Fitting a nanobody to an addiction module protein

The site on this target, an addiction module protein from Chloroflexota, posed a mixed chemical problem. Its helices and loops set greasy tryptophans and leucines among many acidic side chains, so a binder had to cover nonpolar surface without stranding charges away from water.

The target sequence: MDQWLEKFWGEVLSRDPQRILAAMDSLEDDQEREAIIAHLRRMATEEGWAEPQRISAESALTALGIDS

The starting nanobody: QVQLVESGGGSVQAGGSLRLSCAASGSTSRIVAMGWFRQAPGKEREGVAALNTGGGSTYYADSVKGRFTVSLDNAKNTVYLQMNSLKPEDTALYYCAAKFGSFSDYLNPKYYIYWGQGTQVTVSA

Co-folded model of the target and the binder:
């Protein structure tokens, strides 16, 4: 269980649209999906996140068709 | 959904103490870690102290070891940060955060998906 989450975040923050979409599609729980999207928005828009993290979060939001 | 609400921030003189509280509510059963992060103006968020909610293991940044203590009241789903011997460089907006899933790297903010609004701590020289 726990190791899949580290792999999951590696895929979501990969900046590769196909890997991002596959990882997000693997989520079964809509509440977790929404929480992850909210976190991606937080990383993309709030101060205090490293630039590489912001870029990766923006790439994920773009792949999902979600405006930031 | 999980909501986190911080309290206890304020202004103190160097050498002083503050105790921060973070109450978690909502669907908290899947949370495996809670922790405290801080952000000074113009700096990245950094991990301060965190704990595993199941086993109680604690993790601290080197800069706060011996001065700060993180603890959990499971009955209230509340994590605390006791901050002693405060220094001006501890001045920051302090956030509570929670994560589920993996147990690695408890002080890395990118793995925490639930965040509070933050509470300001200001330490005067």
């Amino acid at each position: 269980m726990d190791q899949w989450l580290e792999k999951f975040w590696g895929e979501v923050l990969s900046r590769d649209p196909q890997r991002i979409l596959a990882a997000m599609d693997s989520l079964e729980d809509d509440q977790e999906r929404e929480a992850i999207i909210a976190h991606l928005r937080r990383m993309a828009t709030e101060e205090g996140w490293a630039e590489p993290q912001r870029i990766s979060a923006e790439s994920a939001l773009t792949a999902l068709g979600i405006d930031s | 959904q999980v909501q986190l609400v911080e309290s206890g921030g304020g202004s103190v003189q160097a050498g002083g103490s503050l105790r921060l509280s973070c109450a978690a509510s909502g669907s908290t059963s899947r949370i495996v870690a809670m922790g405290w992060f801080r952000q000074a103006p113009g700096k990245e968020r950094e991990g301060v102290a965190a704990l595993n909610t199941g086993g109680g293991s604690t993790y601290y940044a080197d800069s706060v070891k011996g001065r700060f203590t993180v603890s959990l009241d499971n009955a209230k789903n509340t994590v605390y940060l006791q901050m002693n011997s405060l220094k001006p460089e501890d001045t920051a907006l302090y956030y509570c955060a929670a994560k589920f899933g993996s147990f690695s790297d408890y002080l890395n903010p990118k793995y925490y998906i639930y965040w509070g609004q933050g509470t300001q701590v200001t330490v005067s020289a």

All structures and effects of edits were inferred by computation, not measured. Residues are numbered sequentially along each chain, without an antibody numbering scheme. Each round edited the best design so far, the incumbent, and edited positions always belong to the binder.

Round one put glutamate in place of Tyr112, a CDR3 residue whose backbone hydrogen-bonded to target His39. Should this edit be adopted, the prediction ran, the target would be held more weakly. No reliable pose emerged. Glutamate keeps the same backbone, so the lost ring or added acid was the likelier cause.

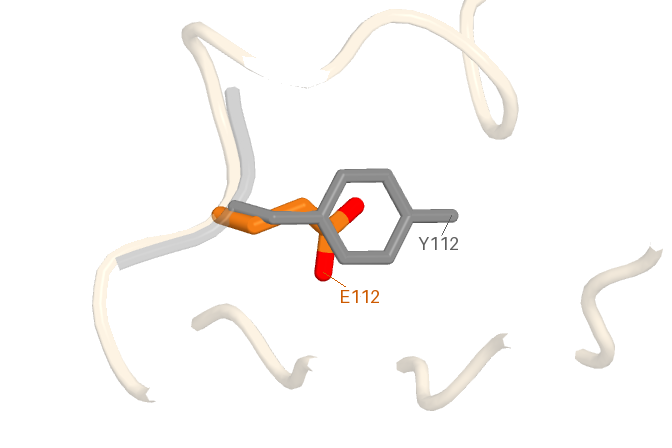
Glutamate in place of Tyr112, with no target residue near enough to draw; close-ups show old side chains gray, new ones orange and target residues blue. Dashes in these pictures mark polar contacts in a single prediction; the description keeps to bonds found in a majority of the models.

Round two combined glycine in place of Ser104, which grazed target Glu6, with serine in place of Tyr114, which lay against target Ala35. With the incumbent as baseline, these CDR3 edits lowered predicted affinity. The pose became uncertain, and either a looser loop or lost aromatic cover could have been responsible.

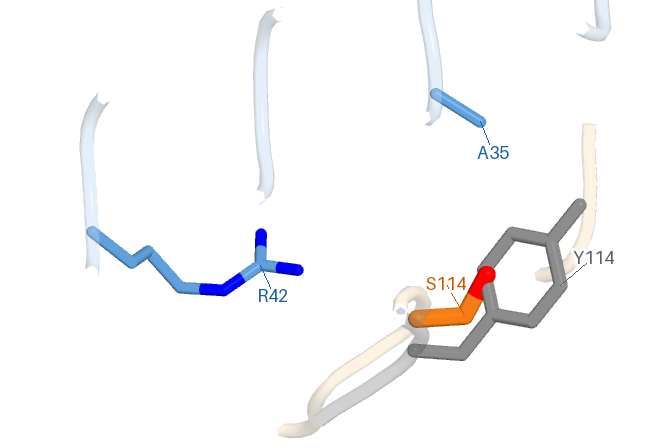
Serine in place of Tyr114, with target Ala35 and Arg42.

Round three tried isoleucine in place of Tyr111, which rested on target Trp9. The predicted effect on binding: unfavorable. The binder found no dependable placement. Isoleucine is hydrophobic too, which suggested that the tryptophan needed a broad, flat partner.

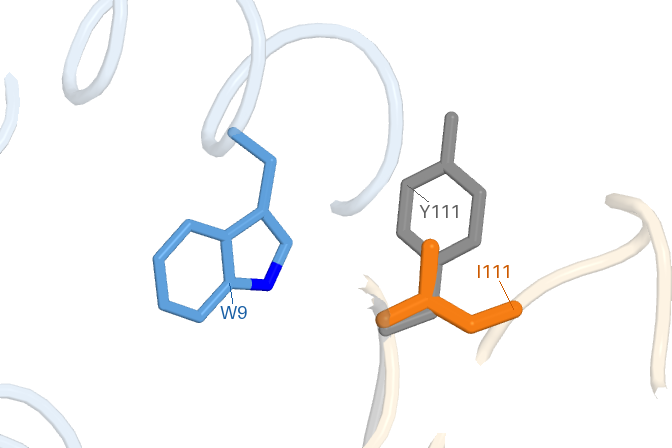
Isoleucine in place of Tyr111, laid onto the earlier design's pose, with target Trp9.

Round four placed glutamine at Ile113, which nestled against target Trp9 and His39. Following this edit, the target was expected to be bound worse than by the incumbent. The complex was poorly defined, plausibly because a polar amide suited the space between these rings badly.

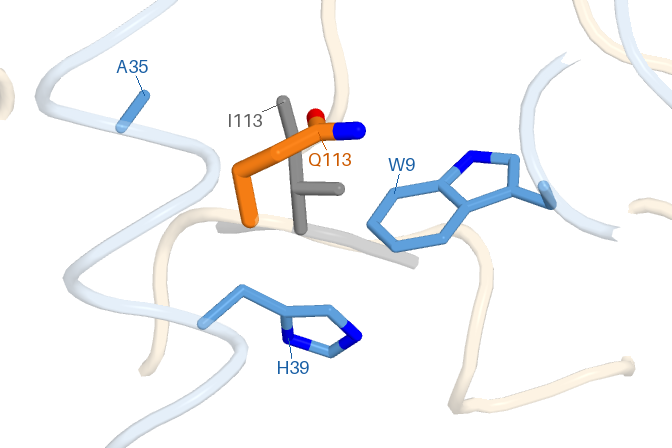
Glutamine in place of Ile113, with target Trp9, Ala35 and His39.

Round five paired alanine in place of CDR1's Arg30, which lay against target Glu32 in a salt bridge, with aspartate in place of Tyr112, the backbone partner of target His39. The pair was evaluated for binding, and the computed call was unfavorable. No trustworthy pose resulted. An acid at 112 echoed round one, but the deleted salt bridge might also have mattered.

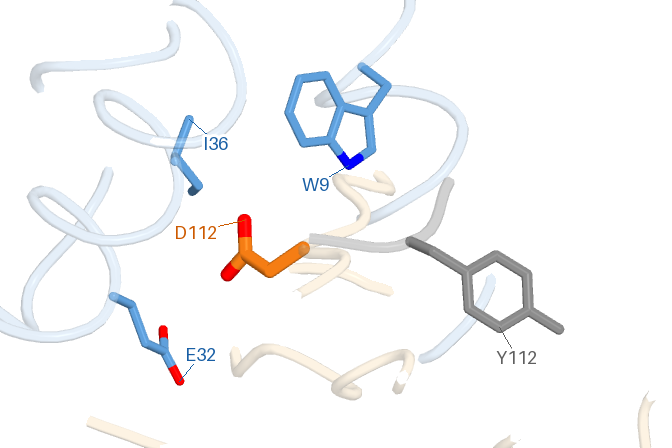
Aspartate in place of Tyr112, laid onto the earlier design's pose, with target Trp9, Glu32 and Ile36.

Round six used tryptophan in place of Phe103, which brushed target Asp2, and tyrosine in place of Ile113, beside target Trp9 and His39. When both edits were made, predicted binding went down. The pose was unresolved. Crowding at 113 was plausible, though the larger ring at 103 could not be excused.

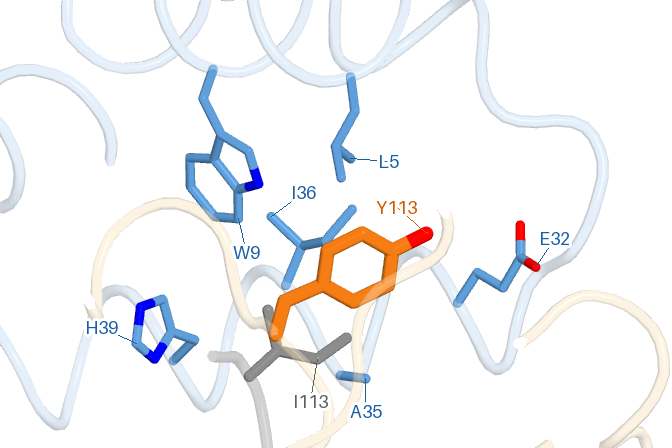
Tyrosine in place of Ile113, with target residues including Trp9, Ile36 and His39.

Round seven introduced arginine in place of Ser104, at the fringe of target Glu6. Were it adopted, the modelled hold on the target would be weaker. No convincing pose showed the hoped-for pairing of opposite charges; perhaps the long side chain lacked room.

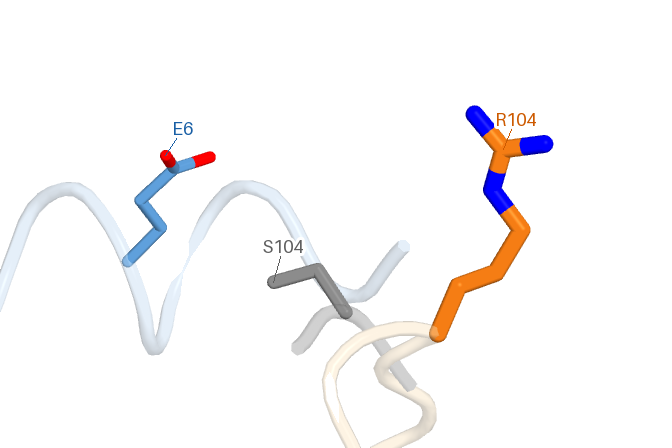
Arginine in place of Ser104, with target Glu6.

Round eight put glutamine in place of Asn52, a CDR2 residue without lasting target contact. The edit kept predicted affinity near baseline, and the incumbent stayed. A conservative change away from the interface might well matter little, although the pose was too uncertain to confirm that.

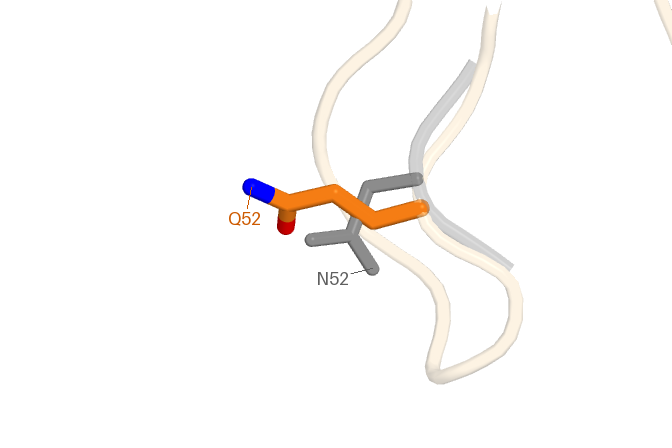
Glutamine in place of Asn52, with no target residue near enough to draw.

Round nine joined lysine in place of Arg30, the partner of target Glu32, with alanine in place of CDR3's Pro109, which leaned on target Trp49. The expected effect on binding: essentially none, so neither edit was kept. Lys30 formed a salt bridge with target Asp29 instead, Ala109 still met Trp49, and binder Tyr111 reached target Glu6. Both replacements apparently preserved enough of the original chemistry.

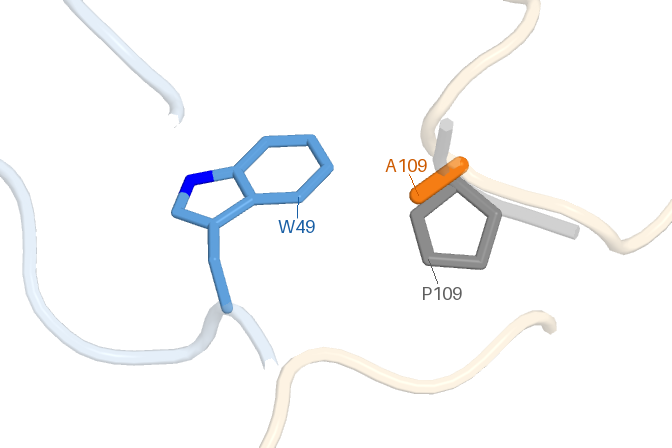
Alanine in place of Pro109, with target Trp49.

Round ten tried lysine in place of Gly101, which skimmed target Asp2 and Leu5, with asparagine in place of Pro109, against target Trp49. Following these edits, binding was predicted to be worse than the incumbent's. No firm pose remained. Lysine might have crowded the loop, or asparagine might have been too polar for the tryptophan.

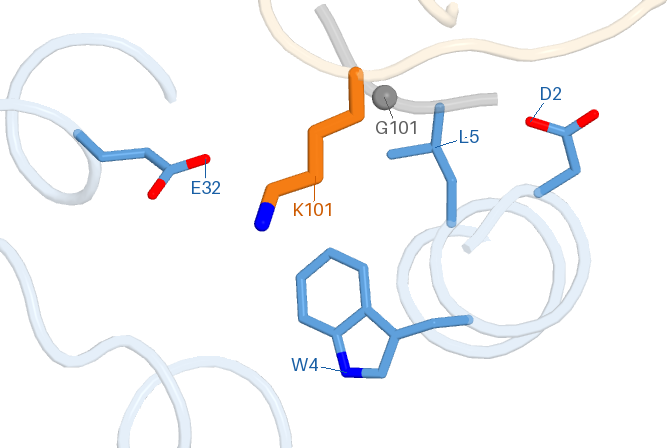
Lysine in place of Gly101, with target Asp2, Trp4, Leu5 and Glu32.

Round eleven tested leucine in place of Phe103, only lightly touching target Asp2. The computed call on binding was neutral, and phenylalanine stayed. Leu103 and binder Tyr111 both settled against target Glu6, while binder Arg45 came near the like charge of target Arg42. These gains and costs may have cancelled.

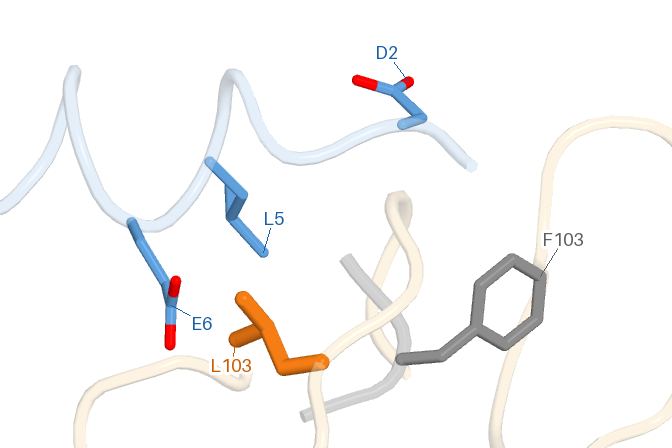
Leucine in place of Phe103, with target Asp2, Leu5 and Glu6.

Round twelve put methionine in place of CDR3's Lys110, whose backbone hydrogen-bonded to target His39. With this edit, predicted binding went up, and the variant became the incumbent. Met110 kept the bond and added packing against target Leu13, although binder Arg45 approached target Arg42. A flexible, uncharged chain probably suited this greasy patch better than a charged one.

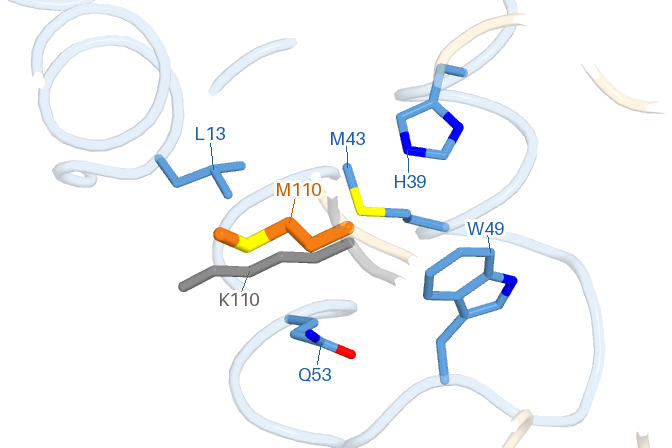
Methionine in place of Lys110, with target residues including Leu13, His39 and Met43.

Round thirteen placed leucine at Pro109, the neighbor of target Trp49. Should it be adopted, the target would be held far more weakly, according to the prediction. No credible pose survived. Since alanine had been tolerated in round nine, excess bulk was a likelier explanation than loss of proline's rigidity.

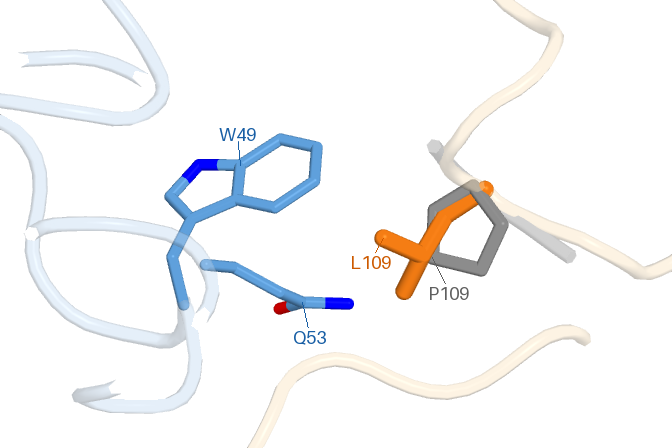
Leucine in place of Pro109, with target Trp49 and Gln53.

Round fourteen combined leucine in place of CDR3's Phe100, which contacted target Leu5 and Glu32, with arginine in place of Tyr111, on target Trp9. Against the incumbent, the pair lowered predicted affinity sharply. The pose was indeterminate. Round three cast suspicion on losing Tyr111, but this round alone could not divide the blame.

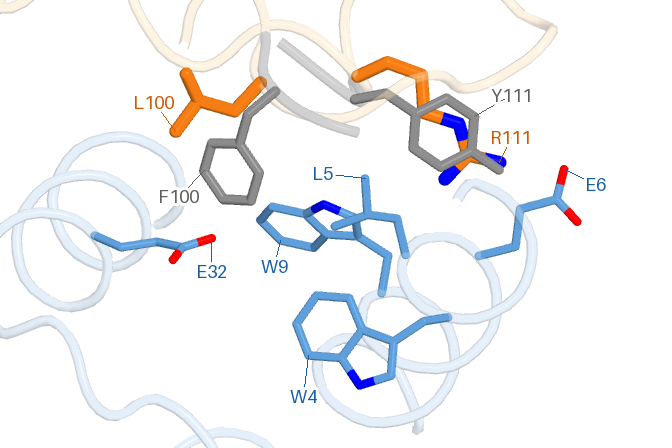
Leucine in place of Phe100 and arginine in place of Tyr111, with target residues including Leu5, Trp9 and Glu32.

Round fifteen again used leucine in place of Phe100, beside target Leu5 and Glu32, now with alanine in place of CDR1's Val32, which had no persistent target contact. The predicted effect: favorable, and both edits were carried forward. Leu100 retained only Glu32, and Ala32 stayed off the target. Binder Phe103 packed against target Asp2, and binder Arg45 left target Arg42. Smaller side chains may have let the loops settle, though neither edit could be credited alone. Leucine's acceptance here further implicated Arg111 in the previous round.

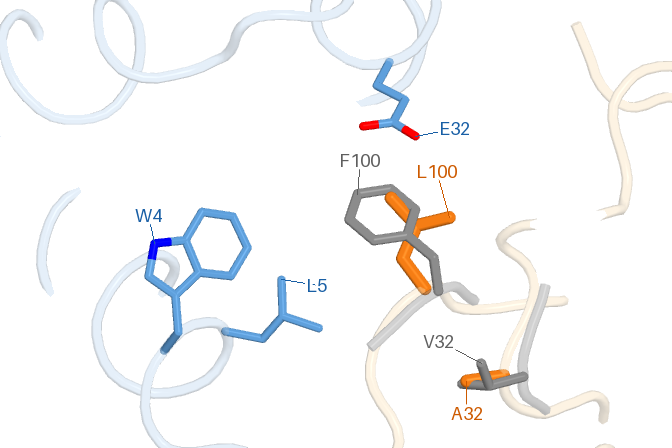
Leucine in place of Phe100 and alanine in place of Val32, with target Trp4, Leu5 and Glu32.

Round sixteen put alanine in place of Lys99, a CDR3 residue with no stable target contact. Following this edit, the target was expected to be bound better than by the incumbent, and it was kept. Ala99 made no steady contact either. However, binder Ser104 gained backbone and side-chain hydrogen bonds to target Glu6, and binder Gln39 bonded to the backbone of target Glu47, while binder Phe103 left target Asp2. The benefit seemed indirect, perhaps through reshaping of the loop.

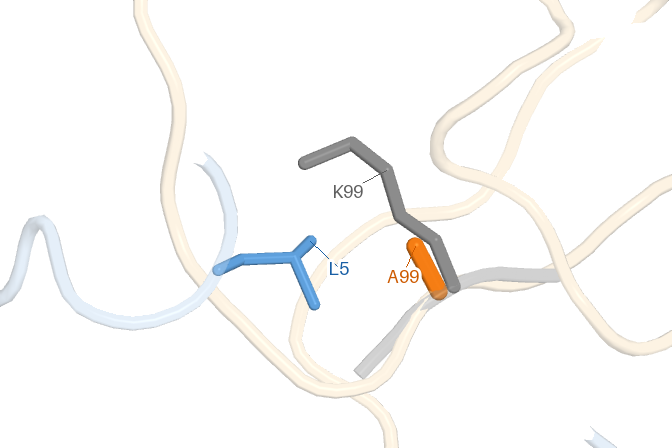
Alanine in place of Lys99, with target Leu5.

That design, carrying Ala32, Ala99, Leu100 and Met110, was the best overall. Its predicted binding was far better than the start's, with moderate confidence in the interface.

The final sequence: QVQLVESGGGSVQAGGSLRLSCAASGSTSRIAAMGWFRQAPGKEREGVAALNTGGGSTYYADSVKGRFTVSLDNAKNTVYLQMNSLKPEDTALYYCAAALGSFSDYLNPMYYIYWGQGTQVTVSA

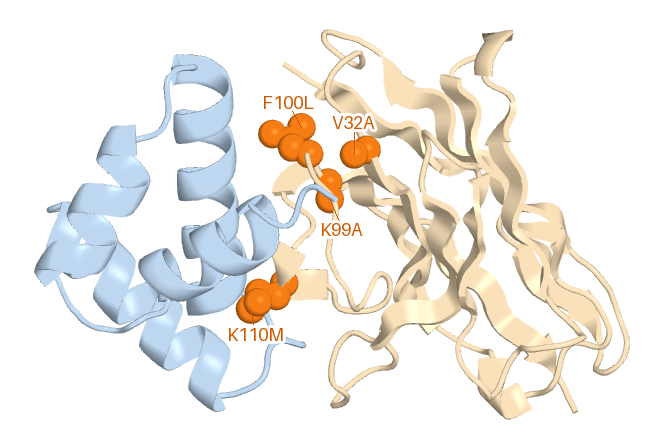
The final complex, target pale blue and binder pale orange, with side chains that differ from the start as orange spheres.

The predictions favored an interface carried largely by nonpolar CDR3 side chains. They preferred aromatic Tyr111 over target Leu5, Glu6 and Trp9, aliphatic Ile113 against target Ala35, Ile36 and His39, and uncharged Met110 beside target Leu13. Position 109 suited a compact residue against target Trp49. The backbones of binder residues 110 and 112 engaged target His39, and small, polar Ser104 met target Glu6.

Outside CDR3, the modelled binder paired Arg30 with target Glu32. Its framework supplied Arg45 for a salt bridge to target Glu46 and Trp115 to cover target His39, Arg42 and Trp49, though neither framework residue was varied. The predictions also favored trimming side chains off the interface, most clearly at 99. They argued against acids at 112, bulk at 109, a polar amide at 113, loss of the ring at 111, and arginine at 104, despite the acid next to it.